# Designing an antibody Fv against a bacterial UPF0102 protein

The target, UPF0102 protein SAMN05444682_1052: MSKSLQTGIQGEDVAVQLLKQQGYRIRCRNWRYKNLEVDVIAEEENILVFIEVKTRAHHAYGMPYEFVDAAKQAKLIRAANQYIAANRYGGEIRFDVVSILYSRENNTYNTRLIRDAFWPD

The starting Fv, with each chain numbered sequentially: VH: EVQLEESGGGLVTPGGSLRLSCAASGYDFSKFSMSWVRQTPEKRLEWVAFIRTSGSFISYPDTVKGRFTISRDDAKNTLYLQMSSLQSEDTAMYYCTRNIQRSFIYWGRGTTLTVSS VL: QAVVTQESALTTSPGETVTLTCRSSTGAIGDGQAVNWVQEKPDHLFTGLIGAFFIRAAGVPVRFSGSLIGGKAALTITGAQTEDEAIYFCALGYNRTNVFGGGTKLTVL

Here is the predicted structure of the unmutated complex.
């Protein structure tokens, strides 16, 4: 297993543990529909949350690793729409980002949870 | 049952200011986005302000941006609209709404603002 | 700057099926665009009928349904009732803004 793939797998597991600590209830991981995917789908109280997990190692200076570009946002919104329709969910939704920086030097993870990170147009 | 009650409307002269309030009950106010929508004397609906939970996103149409401020007090289950530099075109019935997935599902009965000299 | 266009008026009879449409000046309404249908009855009584993704609001009769037809949003009333006489607005979501159509006055004779 490549180091890049291993870091991504460990990052998602770290993200899920953070979300559970924050009171989220995980509905599923790695949800897929055609070319659409969502890393984590969870509930926080009565809100359905679609979560993008971003994991980086050896980060570059100046890169906003919490940023989800417009193309990825559009795909996440389409994915959420499919999930909502399939599950007949009529409540409130939200899009969160979990940003994880893995330090190989210290074998540590720095995590950030960004609630309501973006909103569909 | 969801209940929304607007208040604070009245008669003001051009250039004046007024704050509208919306008391919410029957649901967990802090978990839902809210909007203000107005109906003009010509019977047109115009969205005028939107606020997400926690205040993370606030938006306005260009017609009121810079003059209107939406806010919320989750402890008091109250939505506000602070309006300034009011003009005759702002004359309308103002409604607060609870948004679900960007939809205006629950509406109050409205409060009237009249701007005239 | 988007303009949302609806029929100004439609007439139907009790028991008939009627469809109201909602068009965006920016092009076909697609997935990811919020579509909302709202009913106004006398005396300024507003009720949301169909939420985003065509989900019927709680308590709304099943005769009301929302859909996309030919790049337009549609509100269909299957078996119209006399109490359905009202003004119907659609609202479309754009880049963090919301724009209402001019409303369709539905008469049920």
């Amino acid at each position: 297993m490549s180091k890049s793939l291993q870091t991504g797998i460990q990052g998602e597991d770290v993200a899920v543990q953070l979300l559970k600590q924050q009171g989220y209830r995980i509905r599923c991981r790695n949800w897929r529909y055609k070319n659409l995917e969502v890393d984590v789908i969870a509930e926080e109280e009565n809100i359905l949350v679609f979560i993008e997990v971003k994991t980086r190692a050896h980060h570059a200076y100046g890169m906003p690793y919490e940023f989800v570009d417009a193309a990825k946002q559009a795909k996440l919104i389409r994915a959420a729409n499919q999930y909502i329709a399939a599950n007949r969910y009529g409540g409130e939704i939200r899009f969160d980002v979990v940003s994880i920086l893995y330090s190989r030097e210290n074998n540590t993870y720095n995590t950030r949870l960004i609630r309501d990170a973006f909103w569909p147009d | 049952e969801v209940q929304l009650e607007e208040s604070g409307g009245g008669l003001v002269t051009p250039g004046g200011s007024l704050r509208l309030s919306c008391a919410a009950s029957g649901y967990d106010f802090s978990k839902f986005s809210m909007s203000w929508v107005r109906q003009t004397p010509e019977k047109r609906l115009e969205w005028v302000a939107f606020i997400r939970t926690s205040g993370s996103f606030i938006s306005y149409p260009d017609t009121v941006k810079g003059r209107f401020t939406i806010s919320r007090d989750d402890a008091k289950n109250t939505l506000y609209l602070q309006m300034s530099s009011l003009q005759s075109e702002d004359t309308a019935m103002y409604y607060c709404t609870r948004n679900i997935q960007r939809s205006f599902i629950y509406w109050g009965r409205g409060t009237t603002l009249t701007v005239s000299s | 700057q988007a303009v949302v266009t609806q029929e100004s008026a439609l007439t139907t009879s009790p028991g008939e099926t009627v469809t109201l449409t909602c068009r965006s000046s920016t092009g076909a309404i697609g997935d990811g665009q919020a579509v909302n249908w709202v009913q106004e009855k006398p005396d300024h009584l507003f009720t949301g009928l169909i939420g985003a993704f065509f989900i019927r609001a709680a308590g709304v009769p099943v005769r009301f349904s929302g859909s996309l037809i030919g790049g337009k949003a549609a509100l269909t009333i299957t078996g119209a009732q006399t109490e359905d006489e009202a003004i119907y607005f659609c609202a479309l979501g754009y880049n963090r803004t919301n724009v209402f159509g001019g409303g369709t006055k539905l008469t049920v004779l």

The site spans a target helix (Ala74 to Ile84), a loop and strand (Tyr89 to Phe95), and the C-terminal tail (Asp116 to Asp121), with Glu45 at its edge. All structures and binding effects described here are computed predictions, not measurements.

## The tail and the helix

The first design combines heavy R102F with light A34N and gives a large predicted gain in binding. Heavy Arg102 hydrogen-bonds to the target's Pro120 backbone and lies against Pro120 and Asp121, whereas phenylalanine settles among Ile93, Phe95, Trp119 and Pro120. Light Ala34 has no stable contact, but Asn34 meets Pro120 and forms a backbone-to-backbone hydrogen bond with it. The pose shifts, and heavy Ser33 gains hydrogen bonds to the target's Glu92. A ring plausibly suits the nonpolar patch better than a charge, though neither change is tested alone. Both enter the current lead.

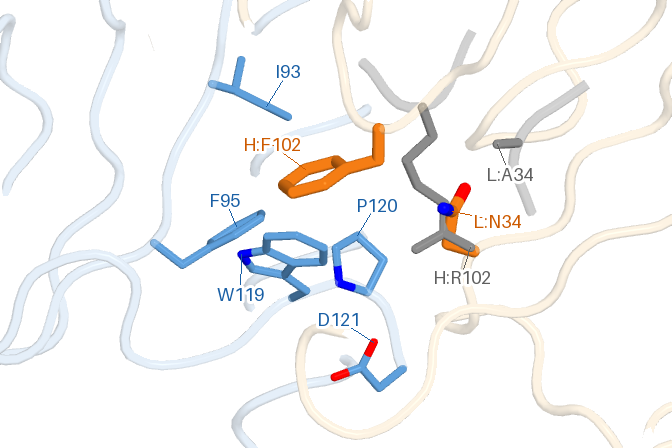
Heavy R102F and light A34N near the target's Ile93, Phe95, Trp119, Pro120 and Asp121, with old side chains gray, new ones orange and target residues blue. Dashes in these pictures mark polar contacts in a single prediction; a bond that most other predictions lack is treated as absent in the text.

Light F53Q brings a large predicted loss. Phe53 covers the target's Ile77, Asn81, Ile84 and Ile93, while glutamine retains only Ile84 and the pose moves. A polar amide is probably a poor partner for these isoleucines.

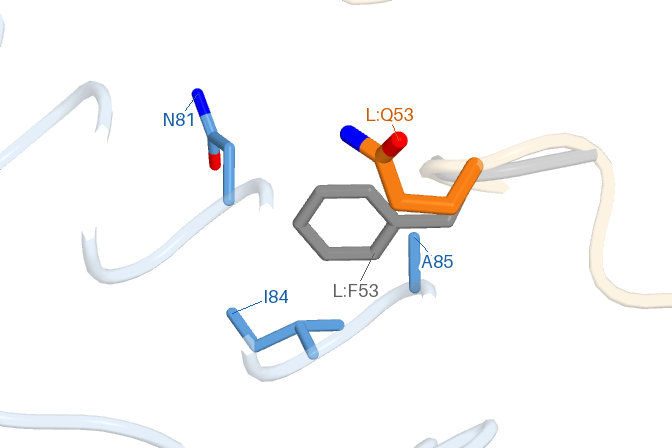
Light F53Q near the target's Asn81, Ile84 and Ala85, with the old binder laid onto the new pose.

## Around Glu92 and Asp116

Heavy F32L with heavy N99L is a predicted loss. Both original residues only graze the target's Glu92, and neither leucine finds a lasting contact. Hydrogen bonds from heavy Ser33's backbone to Glu92 and from heavy Arg52 to the Ile93 backbone disappear, although others form. The original pair may help position the binding loops.

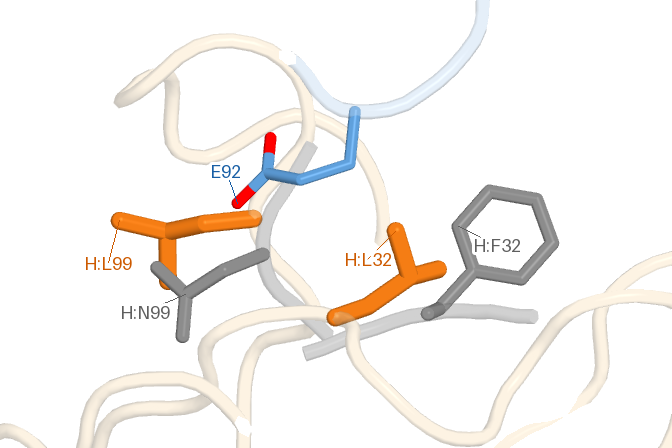
Heavy F32L and N99L beside the target's Glu92.

Pairing heavy I100N with light R96Y produces a large predicted loss. In the current lead, heavy Ile100 rests on the target's Gly91 and Glu92. Light Arg96 lies against Phe118 and Trp119 and hydrogen-bonds to the Asp116 backbone and, through its own backbone, to Asp121. The variant cannot be placed reliably, so its contacts cannot show which change is responsible.

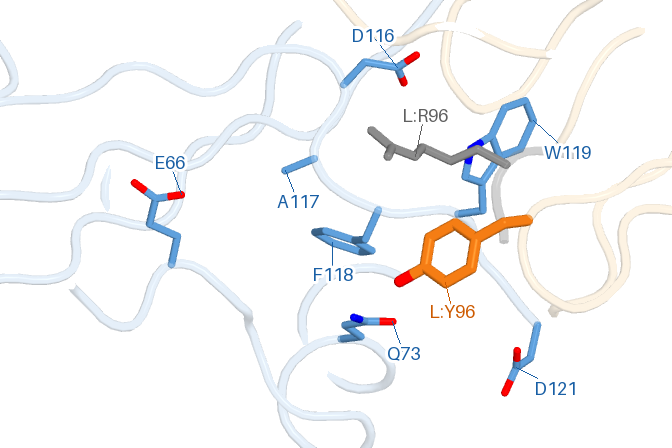
Light R96Y with the target's Glu66, Gln73, Asp116 to Trp119, and Asp121.

Light R96K yields a predicted gain. Lysine keeps the hydrogen bonds to the target's Asp116 and Asp121 and the packing on Trp119, giving up only Phe118. It preserves a positive charge near the acidic tail, but the contacts do not explain the improvement. The change joins the current lead.

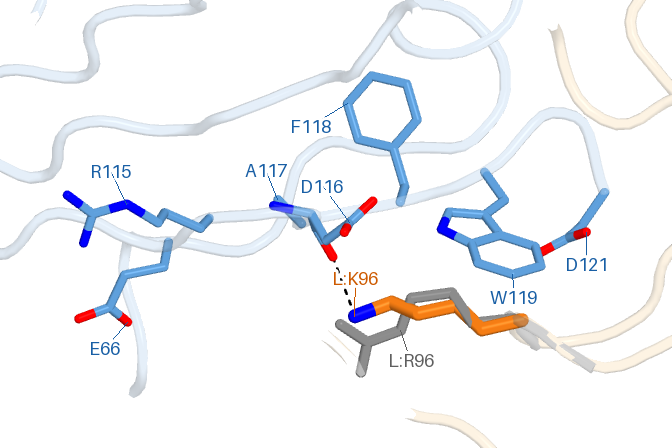
Light R96K with the target's Glu66, Arg115 to Trp119, and Asp121.

For heavy R52K, the result is a large predicted loss. Arg52 forms salt bridges to the target's Glu92 and Asp116, hydrogen-bonds to the Ile93 backbone and packs against Arg94. With lysine, no dependable pose emerges. Arginine's broad guanidinium group can serve several partners at once, which a single amino group probably cannot match.

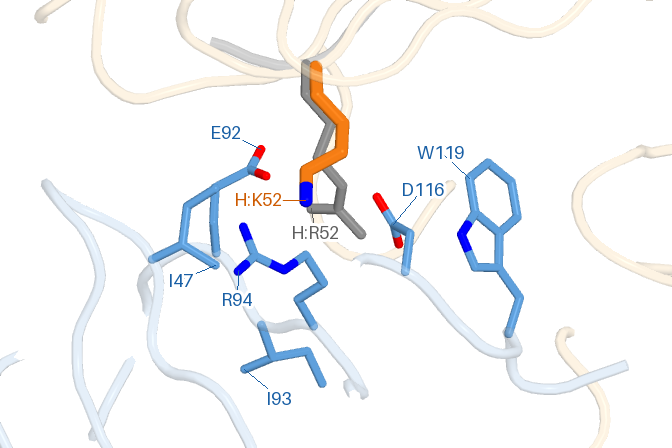
Heavy R52K laid onto the earlier pose, near the target's Ile47, Glu92, Ile93, Arg94, Asp116 and Trp119.

## The light loops and heavy CDR3

Light G32V gives a predicted gain. Glycine only brushes the target's Ile77, Pro120 and Asp121, while valine sits against Ala74, Ile77 and Arg78. Its small, branched, nonpolar side chain appears to fill unused space along the helix. This design becomes the current lead.

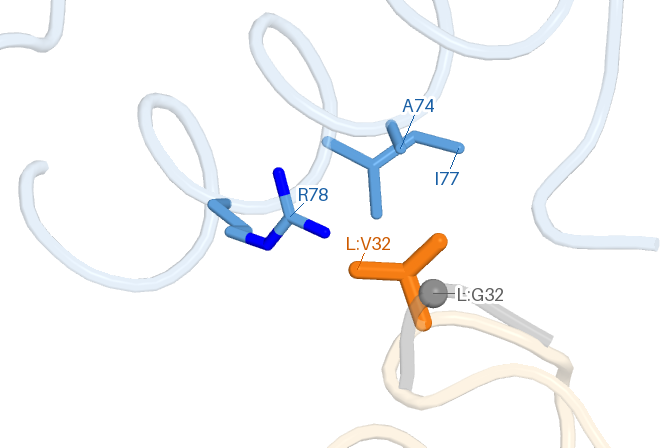
Light G32V beside the target's Ala74, Ile77 and Arg78.

Light D31Y together with light K96D leads to a large predicted loss. Position 31 trades a salt bridge with the target's Arg78 for packing and a hydrogen bond at Asn81. Position 96 loses Asp116, Trp119 and Asp121 and merely skims Pro120, in a different pose. Removing a charge pair and placing an acid near the acidic tail could each be costly.

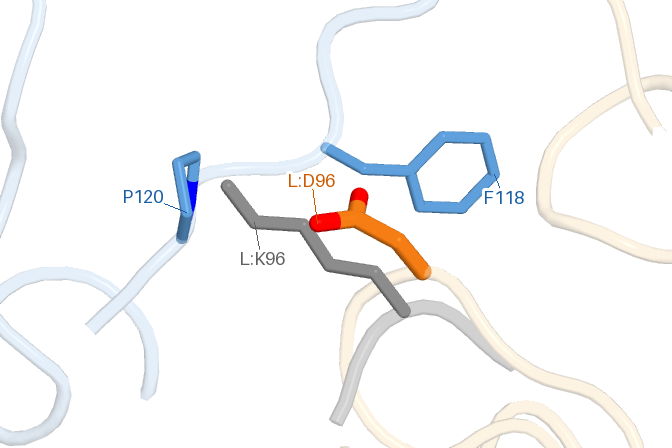
Light K96D near the target's Phe118 and Pro120, with the old binder laid onto the new pose.

A predicted loss follows from heavy I100N with heavy F102M. Ile100 lies on the target's Gly90 and Gly91, whereas asparagine makes only a glancing contact with Glu92. Methionine keeps Trp119 and Pro120 but lets go of Ile93 and Phe95. Both changes thin the packing, and their shares of the loss are unknown.

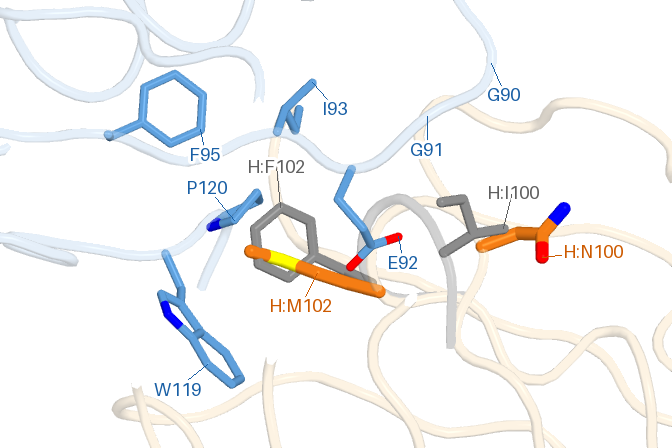
Heavy F102M and I100N near the target's Gly90 to Ile93, Phe95, Trp119 and Pro120.

## The CDR2 loops and their neighbours

Heavy F57L leaves predicted binding essentially unchanged. Leucine touches the target's Asp116 and Trp119 just as phenylalanine does, although heavy Arg52 loses some packing. A ring seems unnecessary here, and the current lead keeps Phe57.

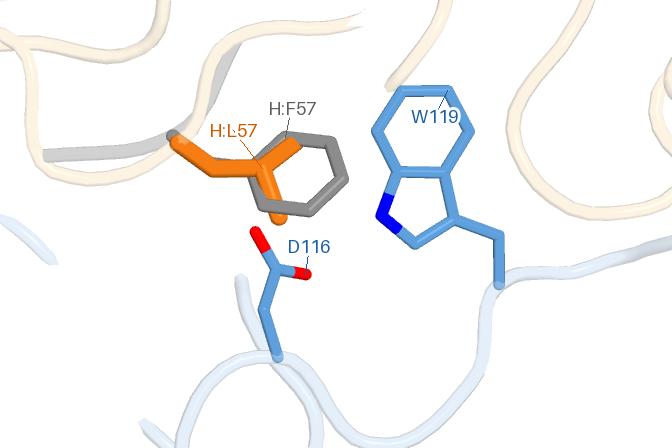
Heavy F57L against the target's Asp116 and Trp119.

Light F53Y causes a large predicted loss. Tyrosine still meets the target's Ile77 and Asn81 and adds Pro120, but it leaves Ile84 and Ile93. The hydroxyl may fit poorly among the isoleucines and displace the ring. Like glutamine, it adds polarity and loses Ile93.

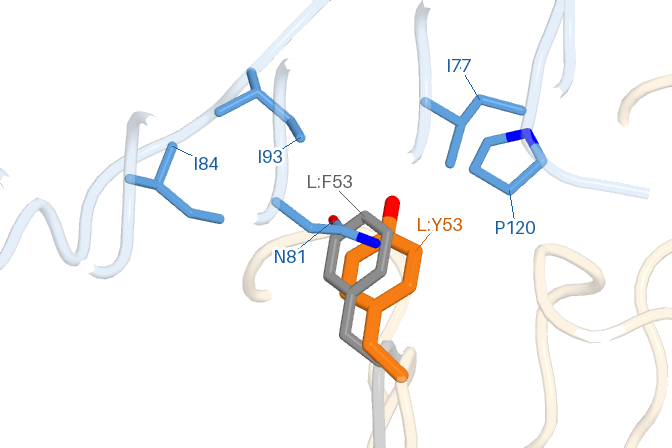
Light F53Y among the target's Ile77, Asn81, Ile84, Ile93 and Pro120.

With heavy F57Y, the prediction stays about level. Packing on the target's Asp116 and Trp119 persists, which suggests there is room for a hydroxyl but no benefit from it. The current lead is unchanged.

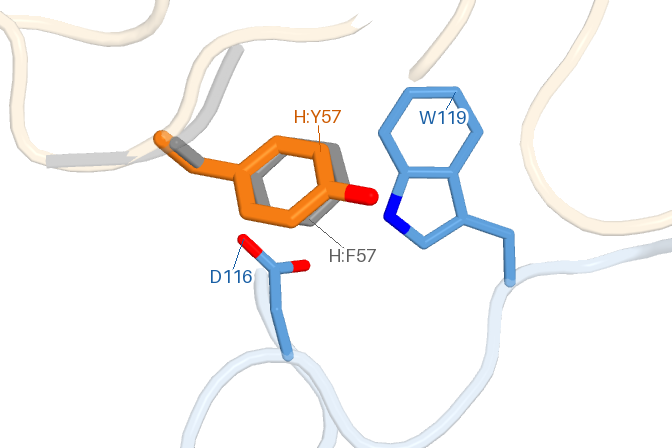
Heavy F57Y against the target's Asp116 and Trp119.

Heavy R52K plus light N34V shows a large predicted loss. Lysine keeps the salt bridge to the target's Asp116 and touches Trp119, but loses Glu92, Ile93 and Arg94. Light Val34 still packs on Pro120, with its backbone hydrogen bond moving to Asp121. Since R52K alone is also a large predicted loss, it is the likelier cause, and valine's effect remains uncertain.

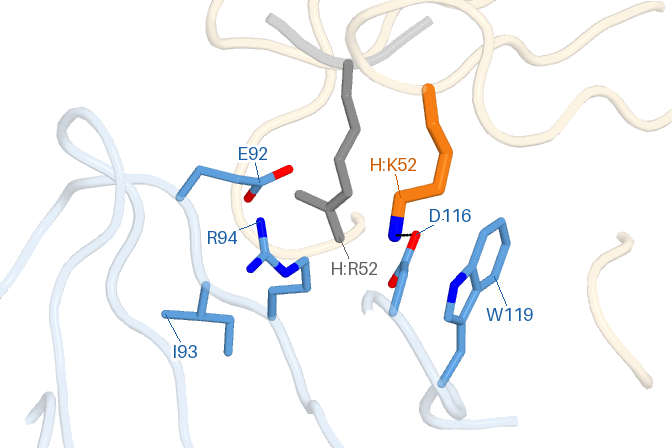
Heavy R52K near the target's Glu92, Ile93, Arg94, Asp116 and Trp119.

Combining heavy S54H and light Q33K makes little predicted difference. Histidine turns serine's faint contact with the target's Glu45 into a hydrogen bond. Lysine lies against Asp121 as glutamine does, without a salt bridge, and light Lys96 loses its backbone hydrogen bond to that residue. These effects may be small or may cancel, and neither change is kept.

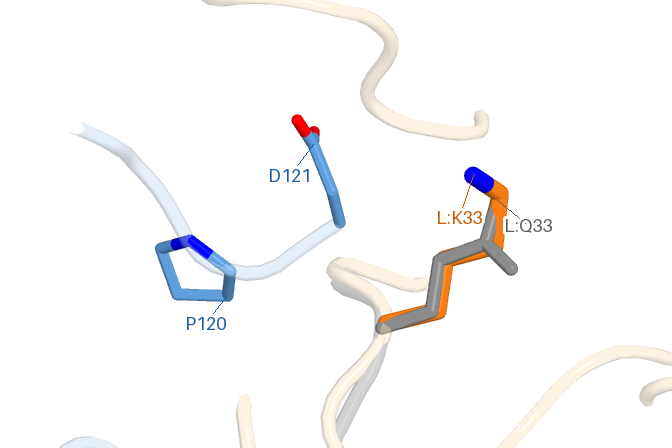
Light Q33K beside the target's Pro120 and Asp121.

## The assembled interface

The best design carries heavy R102F and light G32V, A34N and R96K. It is a large predicted gain over the start, with a confidently modelled interface.

Its sequence: VH: EVQLEESGGGLVTPGGSLRLSCAASGYDFSKFSMSWVRQTPEKRLEWVAFIRTSGSFISYPDTVKGRFTISRDDAKNTLYLQMSSLQSEDTAMYYCTRNIQFSFIYWGRGTTLTVSS VL: QAVVTQESALTTSPGETVTLTCRSSTGAIGDVQNVNWVQEKPDHLFTGLIGAFFIRAAGVPVRFSGSLIGGKAALTITGAQTEDEAIYFCALGYNKTNVFGGGTKLTVL

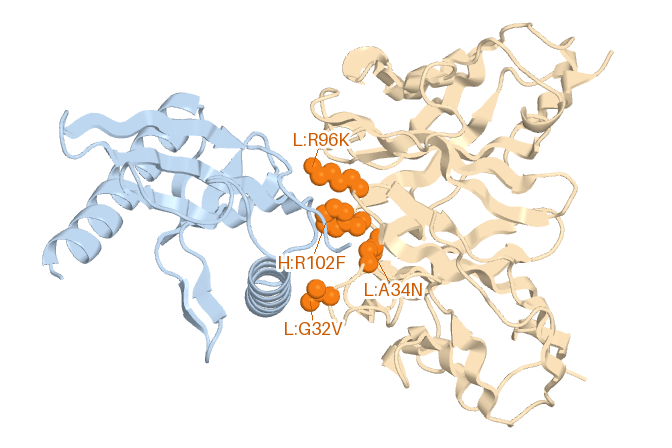
The whole final complex, with the target pale blue, the binder pale orange and side chains that differ from the start as orange spheres.

## What the target wants

The predictions favor nonpolar cover for the target's hydrophobic patches: phenylalanine at light 53 for Ile77, Ile84 and Ile93, and valine at light 32 for the helix. Phenylalanine at heavy 102, against Ile93, Phe95, Trp119 and Pro120, is also favored, as are heavy Ile100 on the glycine loop and light Asn34 at Pro120, though these are only tested in pairs.

Among charged residues, they favor arginine at heavy 52 to span Glu92 and Asp116, and lysine at light 96 along the tail. Light Asp31 pairs with Arg78 in the model. Heavy 57 tolerates phenylalanine, leucine or tyrosine.

The predictions argue against lysine at heavy 52 and against glutamine or tyrosine at light 53. With less certainty, they also disfavor aspartate or tyrosine at light 96, asparagine at heavy 100, and leucines at both heavy 32 and 99.